# Designing a minibinder for ribosomal protein uL11

The target is large ribosomal subunit protein uL11, from Opisthokonta.

Target sequence: MAAKAAKKSGEIIGRLRTYIPAGKASASPPLGPQLGQKGVNISQFCKEFNDKTKDFKPGVPIPTRITFKADRSYTFETTMPPVSYFLKQAAGIEKGASKPGREIAGLVTFKHIYEIAKVKKTDKVFQNASLETVCKSIIGSARSMGIQVIDGRTVDDSG

Starting binder: MEKKIKKFLEKMMDKVKKMYYEENGIEPLIDSDEFNFYANQMYDIVMKYKDIDKEKLKEELEEQLESILEEFAASEEIEKYAWEKLEKLLELIN

The two are predicted to dock like this:
């Protein structure tokens, strides 16, 4: 009796967290097979996702939470791109260091850290922390990628 | 009790960190400020609510963990580990 409770329309049967490129969701692996396993209309999801993310530069990785329901419907939520994406853009690199304690892959300024923090502060993961604490976390993320944080004002301030 | 909770959260986030870096082929740093940040966020929630409202404590911890796992698109393996550890943390608190 309890083990076979009937699935109801709207009952959540699973979730998927993935990064989907803004405006470029498609049936290609890994997304297509993941959606197909749940009986979801892959083309419809891609159209809805691409429309929702049209204001982002195409290809930007968008963290996406997809909730699958028993009637083969779904909902999805998106958040701002990951901190790692913003750090790579600010440093002008495509990859972080494979050995971050031993090599430096790029440089960013404290101004970059502050601007990333302002963007990410609205995401659920950071919304309960002060802006200063979010900055410290982002500096930690930079170190984990081999990105050195410098004071860009030192060059201009000379003093 | 407070030190026990903090150590639990630090150990929990350290394991999540190691699983994440292993899955992505990255040599992990011994000390990672970003995962220390996650541990501290959850600790602050515990300290804020544990003596006030146990139901609110649970709700806030669950939402915070969900948001942490979203930030790096945690795998199913990491998610299972993390949620199991959250249950044990809630038992530890009372």
């Amino acid at each position: 009796m309890a083990a076979k409770a009937a699935k109801k329309s709207g009952e959540i049967i699973g979730r998927l967290r993935t990064y989907i490129p803004a405006g470029k969701a498609s049936a290609s692996p890994p997304l297509g097979p993941q959606l197909g396993q749940k009986g979801v209309n892959i083309s419809q999801f891609c159209k809805e996702f691409n429309d929702k993310t049209k204001d982002f530069k195409p290809g930007v990785p968008i963290p996406t939470r997809i909730t699958f329901k028993a009637d083969r419907s779904y909902t999805f939520e998106t958040t701002m791109p990951p901190v790692s994406y913003f750090l790579k853009q600010a440093a002008g690199i495509e990859k972080g260091a494979s050995k971050p304690g031993r090599e430096i892959a790029g440089l960013v300024t404290f101004k970059h850290i502050y601007e990333i923090a302002k963007v990410k502060k609205t995401d659920k993961v950071f919304q309960n922390a002060s802006l200063e604490t979010v900055c410290k976390s982002i500096i930690g993320s930079a170190r984990s990628m081999g990105i050195q944080v410098i004071d860009g004002r030192t060059v201009d301030d000379s003093g | 009790m407070e030190k026990k909770i903090k150590k639990f959260l630090e150990k929990m986030m350290d394991k999540v960190k190691k699983m994440y870096y292993e899955e992505n082929g990255i040599e992990p740093l011994i000390d990672s400020d970003e995962f220390n940040f996650y541990a501290n966020q959850m600790y602050d929630i515990v300290m804020k609510y544990k003596d006030i409202d146990k139901e609110k404590l649970k709700e806030e911890l669950e939402e915070q963990l969900e948001s942490i796992l979203e930030e790096f698109a945690a795998s199913e393996e990491i998610e299972k580990y993390a949620w199991e550890k959250l249950e044990k943390l809630l038992e530890l608190i009372n």

All structures and outcomes here are model predictions, and none comes from an experiment.

## The target's arginine patch and nearby surfaces

Round 1 puts serine in place of the binder's Asp31 and aspartate in place of Glu70. The variant is predicted to bind far better and becomes the parent sequence, the base for further replacements. In a loop, Ser31 rests against target Ser141, where Asp31 had no stable partner. On helix 3, Glu70 formed a salt bridge with target Arg65, while the shorter Asp70 pairs with target Arg17 as well. The binder also shifts, bringing its Leu69 against target Arg17. Better charge pairing is a plausible reason, but either replacement could be responsible.

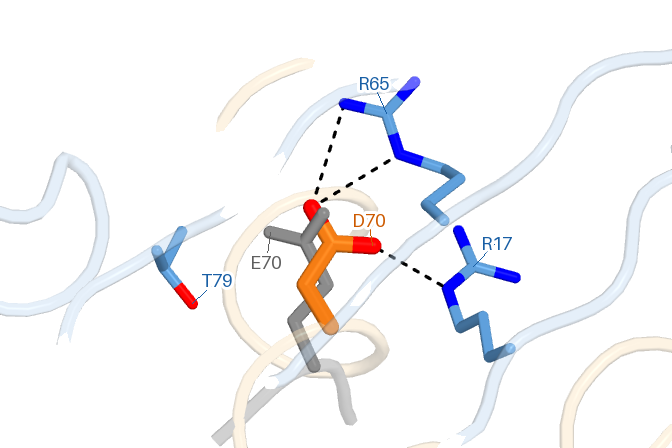
Aspartate (orange) in place of Glu70 (gray), with target Arg17, Arg65 and Thr79 in blue. The close-ups each come from a single predicted structure, whose polar contacts are dashed; the text goes by what most predictions agree on, which may be fewer bonds.

Round 2 tries tyrosine in place of both Ile68 and Ala74, and it ranks far lower. Ile68, on helix 3, only grazes target Val125, and Ala74, in the following loop, only grazes target Arg17. The variant has no reliable predicted placement, so crowding by the rings is just a guess.

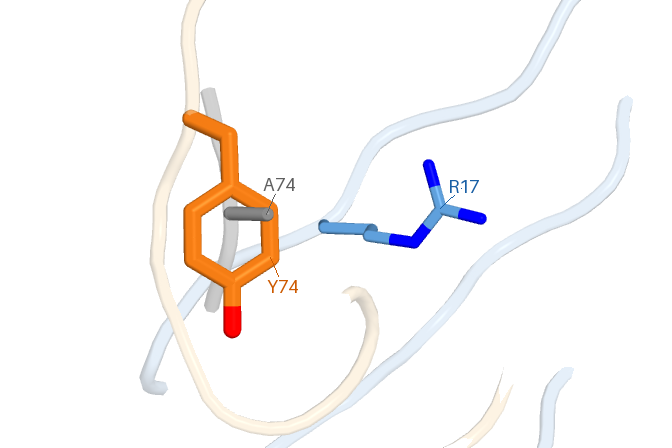
Tyrosine in place of Ala74, shown with target Arg17.

With glutamate in place of Tyr38 and alanine in place of Leu69, round 3 underperforms badly in silico. Tyr38, on helix 2, lies against target Val125, whereas Glu38 merely brushes target Ser137. Ala69 keeps the contact with target Arg17, although the binder shifts. Losing an aromatic cover for the hydrophobic valine seems the likelier cost.

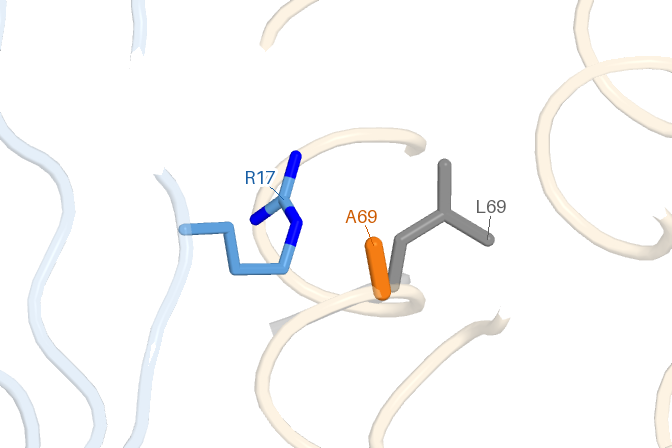
Alanine in place of Leu69 near target Arg17, with the old binder superimposed on the new pose.

## Around the target's Tyr19

Round 4 uses aspartate in place of Leu29 and phenylalanine in place of Ala74. It ranks about level with the parent sequence and is not kept. Loop residue 29 gives up its packing against target Tyr19 for a faint contact with target Ser84, and Phe74 stays as marginal as alanine. New hydrogen bonds elsewhere, including binder Tyr20 to target Tyr19, may offset the losses.

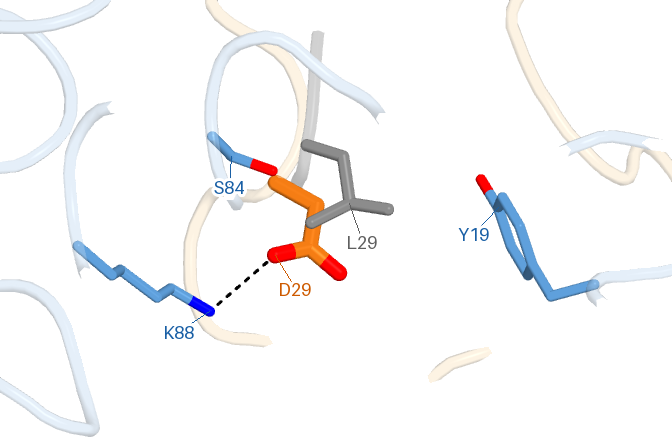
Aspartate in place of Leu29, with target Tyr19, Ser84 and Lys88.

Serine in place of Leu29 and leucine in place of Glu71 make up round 5, and together they are expected to hurt. Ser29 hydrogen-bonds to target Tyr19 and touches Pro82. On helix 3, Leu71 nestles among target Thr79, Asp123, Val125 and Phe126, but lacks Glu71's salt bridge to target Lys120 and its backbone hydrogen bond to Tyr19. The added packing may not repay those polar interactions.

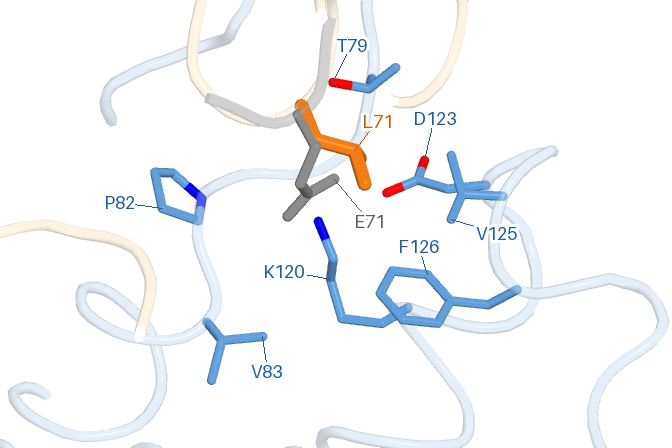
Leucine in place of Glu71, with target residues including Lys120, Asp123, Val125 and Phe126.

Round 6 puts glycine in place of Ala74 and tryptophan in place of Glu79, and the variant is predicted to bind much worse. Glu79, on helix 4, pairs with target Arg15 and Arg17 through a charge that tryptophan lacks. Glycine could also loosen the loop. No dependable complex emerges to check either idea.

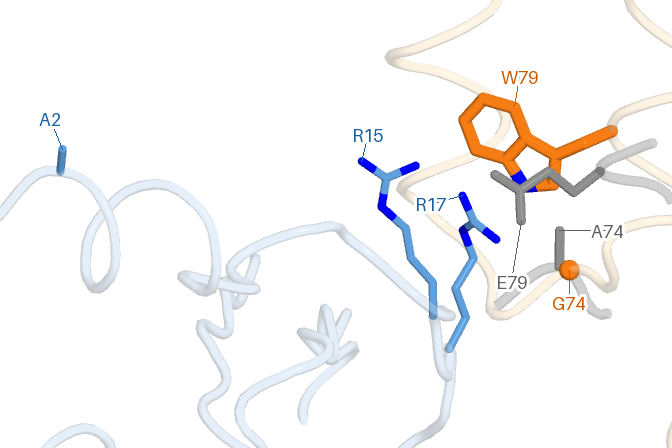
Tryptophan in place of Glu79 and glycine in place of Ala74, with target Ala2, Arg15 and Arg17.

In round 7, valine in place of Ser31 and aspartate in place of Glu71 leave the ranking essentially unchanged, so the parent sequence stays. Val31 touches target Ser144 as well as Ser141, and Asp71 retains the salt bridge to target Lys120. Read beside round 5, this suggests that charge matters more than length at binder position 71.

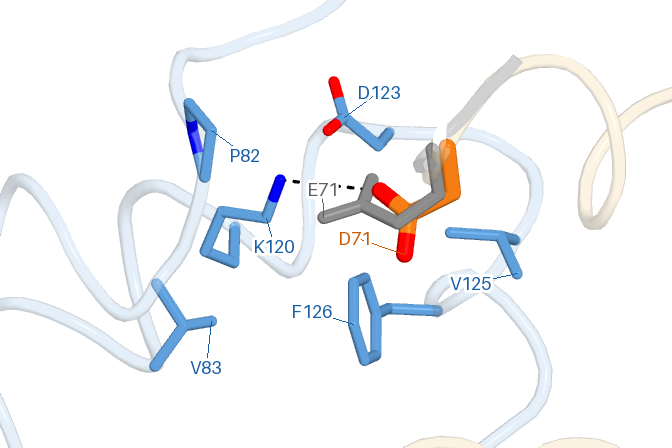
Aspartate in place of Glu71, with target residues including Lys120, Asp123 and Val125.

## The target's Phe126 patch and strand surface

Round 8 brings histidine in place of Phe37 and leucine in place of Asp70. The pair ranks far below the parent sequence. Phe37, on helix 2, sits against target Phe126, Ala129, Thr133 and Ser137, a patch that probably suits the more polar histidine less well. Leucine cannot reproduce Asp70's salt bridges to the target's arginines. The new binding geometry is uncertain, and either loss could account for the drop.

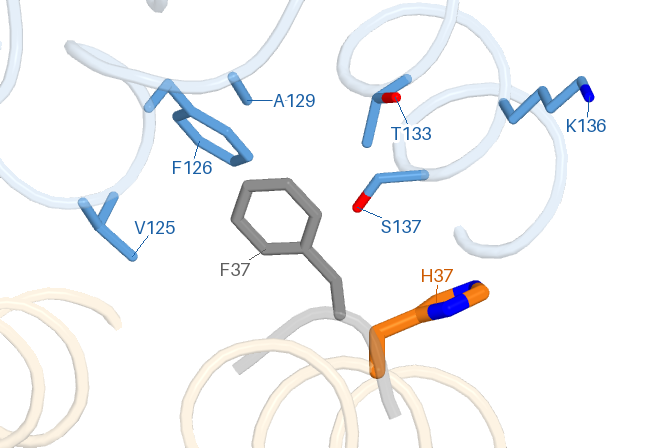
Histidine in place of Phe37, with target residues including Phe126, Ala129, Thr133 and Ser137.

Valine in place of Phe37 and alanine in place of Glu66, in round 9, are expected to hurt severely. Val37 only skims target Ser137, leaving most of the phenylalanine's patch. On helix 3, Ala66 loses the salt bridges to target Arg15, Arg17 and Arg65. Packing and charge again disappear together, so their costs cannot be separated.

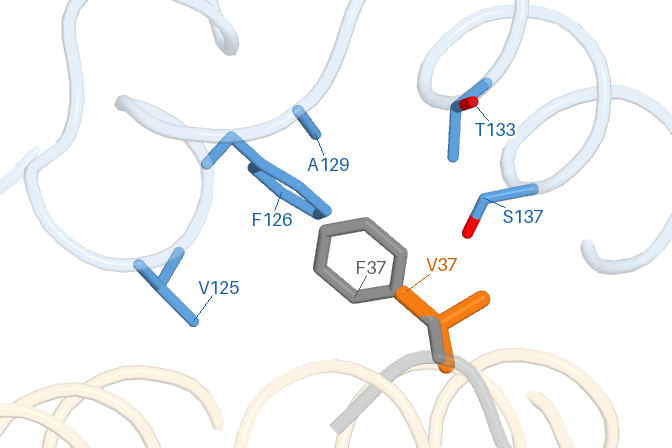
Valine in place of Phe37, with target Val125, Phe126, Ala129, Thr133 and Ser137.

Round 10 has tyrosine in place of both Ala73 and Trp83, and it greatly underperforms in silico. Loop residue Ala73 fits against target Arg17, Thr18 and Tyr19, while Trp83, on helix 4, hardly reaches target Met1. The variant cannot be placed with confidence, but a ring may be too large for alanine's spot on the strand.

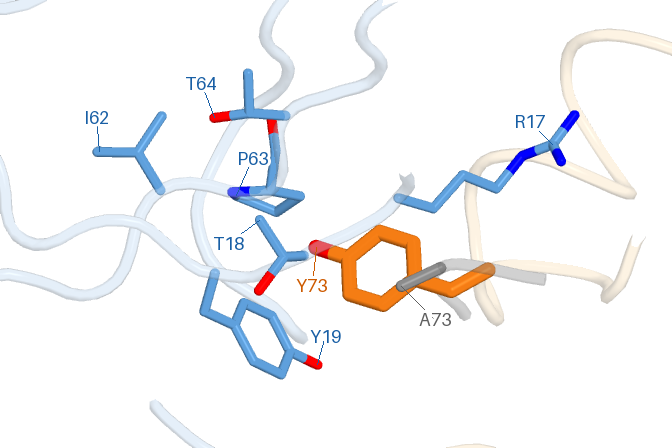
Tyrosine in place of Ala73, with target residues including Arg17, Thr18, Tyr19 and Pro63.

## The target's Val125 and Gly96 regions

Round 11 combines proline in place of Glu27 with glutamine in place of Ser67. Predicted binding is much worse. Pro27 touches target Gly96 but cannot make Glu27's hydrogen bond to its backbone. Ser67, on helix 3, lies against target Lys124 and Val125, and glutamine keeps only the valine contact. Binder Gln64 also loses its hydrogen bond to the target's Val125 backbone, perhaps because the longer side chain disturbs the fit.

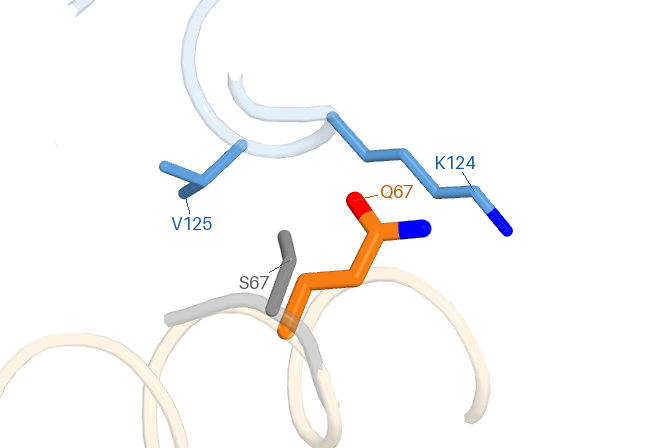
Glutamine in place of Ser67, beside target Lys124 and Val125.

With tyrosine in place of Glu27 and phenylalanine in place of Glu79, round 12 ranks lower. Tyr27 trades the hydrogen bond to target Gly96 for simple packing. Phe79 makes only glancing contact with target Arg15 and Arg17, so the missing salt bridges are a reasonable suspect.

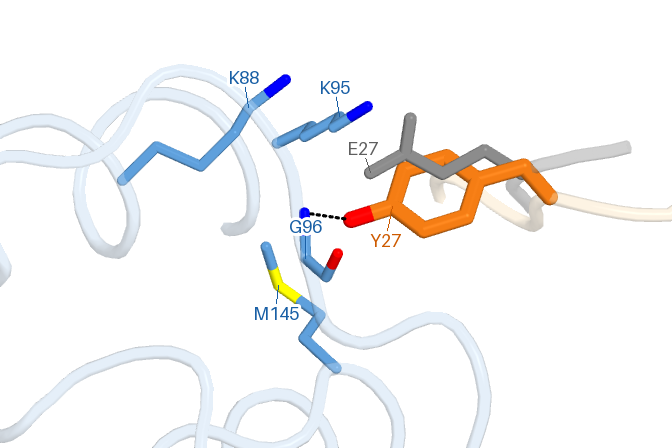
Tyrosine in place of Glu27, with target Lys88, Lys95, Gly96 and Met145.

Round 13 puts leucine in place of both Ser67 and Ile68, which is expected to hurt a great deal. Leu67 contacts target Val125 and Phe126 but leaves Lys124, and Leu68 loses isoleucine's light touch on target Val125. As in round 11, binder Gln64's hydrogen bond disappears, supporting the inference that position 67 has little spare room.

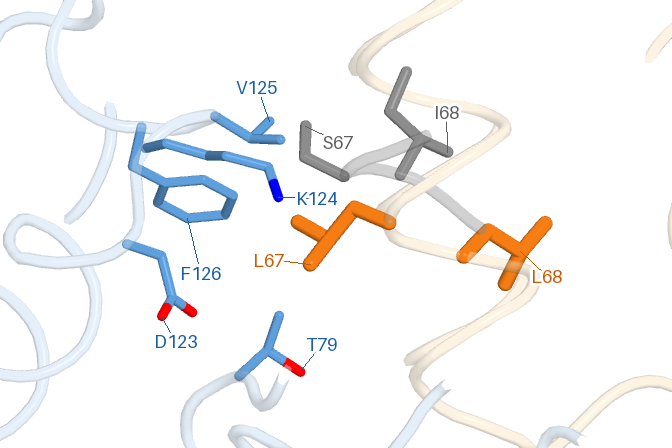
Leucine in place of Ser67 and Ile68, with target residues including Lys124, Val125 and Phe126.

## The binder's loops and the end of helix 3

Round 14 introduces lysine in place of Glu27 and tyrosine in place of Leu29. This variant outperforms the parent sequence in silico and takes over that role. Tyr29 keeps the contact with target Tyr19, extends to target Pro61 and Pro82, and makes a backbone hydrogen bond to target Ser84. Lys27 has no persistent partner, so the bond to target Gly96 appears dispensable. Aromatic rings sit well against prolines, making Tyr29 the likelier contributor, though it is not tested alone.

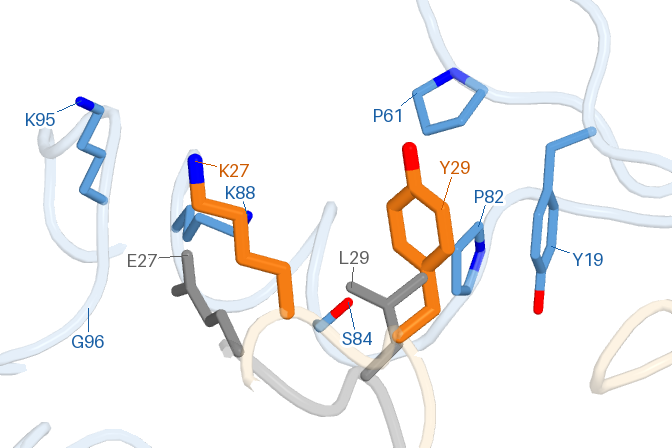
Tyrosine in place of Leu29 and lysine in place of Glu27, with target residues including Tyr19, Pro61, Pro82 and Gly96.

Tyrosine goes in place of both Ala74 and Glu79 in round 15, and the result ranks far lower. Ala74 scarcely meets target Arg17, whereas Glu79 forms a salt bridge with it. There is no trustworthy model of the new contacts. Still, every variant that removes Glu79 underperforms, while a ring at position 74 is tolerated in round 4, which points tentatively to the lost acid.

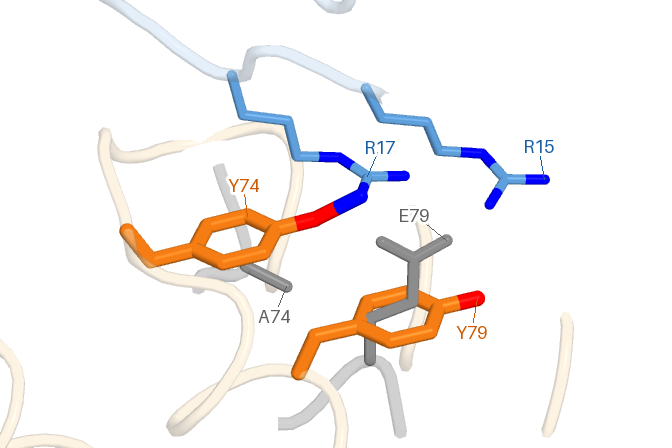
Tyrosine in place of Glu79 and Ala74, with target Arg15 and Arg17.

Round 16 makes a single replacement, threonine in place of Phe72. It is predicted to bind better and becomes the parent sequence. Phe72, at the end of helix 3, only brushes target Tyr19, while Thr72 makes a backbone hydrogen bond to it. The gain belongs to this replacement, perhaps because a smaller side chain lets the main chain settle against the target's strand.

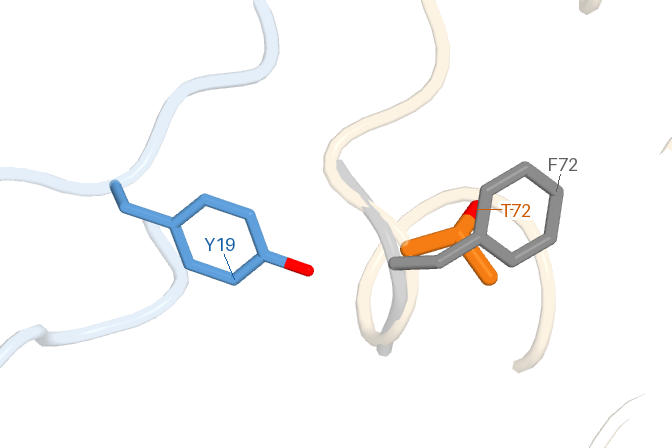
Threonine in place of Phe72, next to target Tyr19.

## Where helix 2 meets the target's helices

Round 17 tests tyrosine in place of Glu34, and predicted binding is far worse. Glu34 lightly touches target Val83, Phe126, Ser137 and Ser141, and tyrosine presses more closely on all but Ser141. However, the binder shifts, and its Tyr29 leaves target Tyr19, Pro61 and Pro82 for Met145. Closer local packing seems to displace a more useful contact elsewhere.

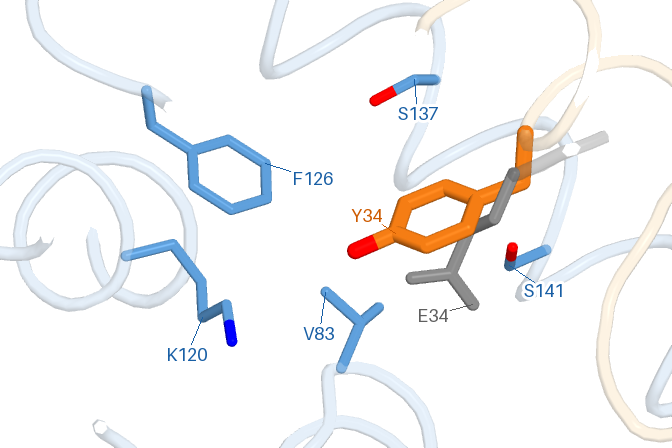
Tyrosine in place of Glu34, with target Val83, Lys120, Phe126, Ser137 and Ser141.

Round 18, with glutamate in place of Asp33 and proline in place of Ser67, ranks about the same and is not carried forward. Glu33 still rests on target Gly140, and Pro67 keeps serine's contacts with target Lys124 and Val125. Proline often disrupts helices, but its compactness may suit this site better than glutamine or leucine.

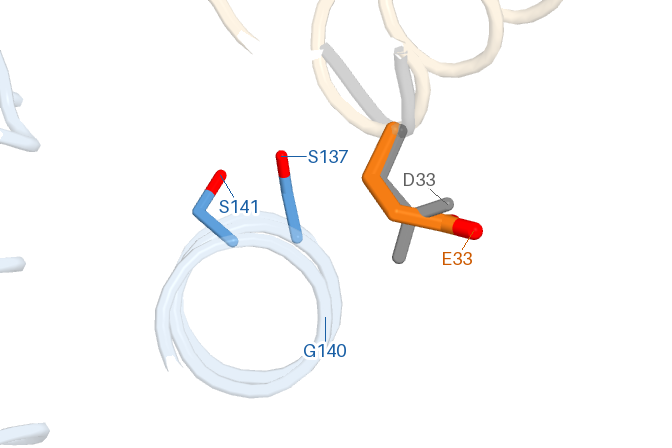
Glutamate in place of Asp33, with target Ser137, Gly140 and Ser141.

## The whole interface

The best design comes from round 16 and ranks far higher than the start, with a confidently predicted interface. It carries Lys27, Tyr29, Ser31, Asp70 and Thr72.

Final sequence: MEKKIKKFLEKMMDKVKKMYYEENGIKPYISSDEFNFYANQMYDIVMKYKDIDKEKLKEELEEQLESILDETAASEEIEKYAWEKLEKLLELIN

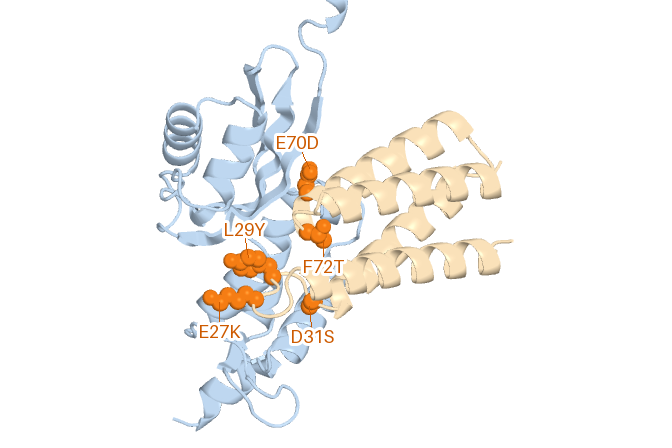
The final complex, with the target in pale blue, the binder in pale orange and side chains that differ from the start as orange spheres.

The predictions favor a binder that meets the target's positive charges with acids: Glu66 and Asp70 facing target Arg17 and Arg65, Glu79 facing target Arg17, and glutamate or aspartate at position 71 facing target Lys120. They also favor aromatic rings on its nonpolar patches, with Tyr29 against target Tyr19, Pro61 and Pro82, Phe37 against the target's Phe126 patch, and Tyr38 against target Val125.

Where the chains approach closely, the predictions favor compact binder residues: serine or proline at 67, threonine at 72 and alanine at 73. Most of these preferences are inferred from paired replacements, with only positions 34 and 72 tested alone. The changes to avoid, on this evidence, are removing those acids, giving up the rings at 37 and 38, and adding bulk at 34, 67 or 73, even where it offers closer local packing.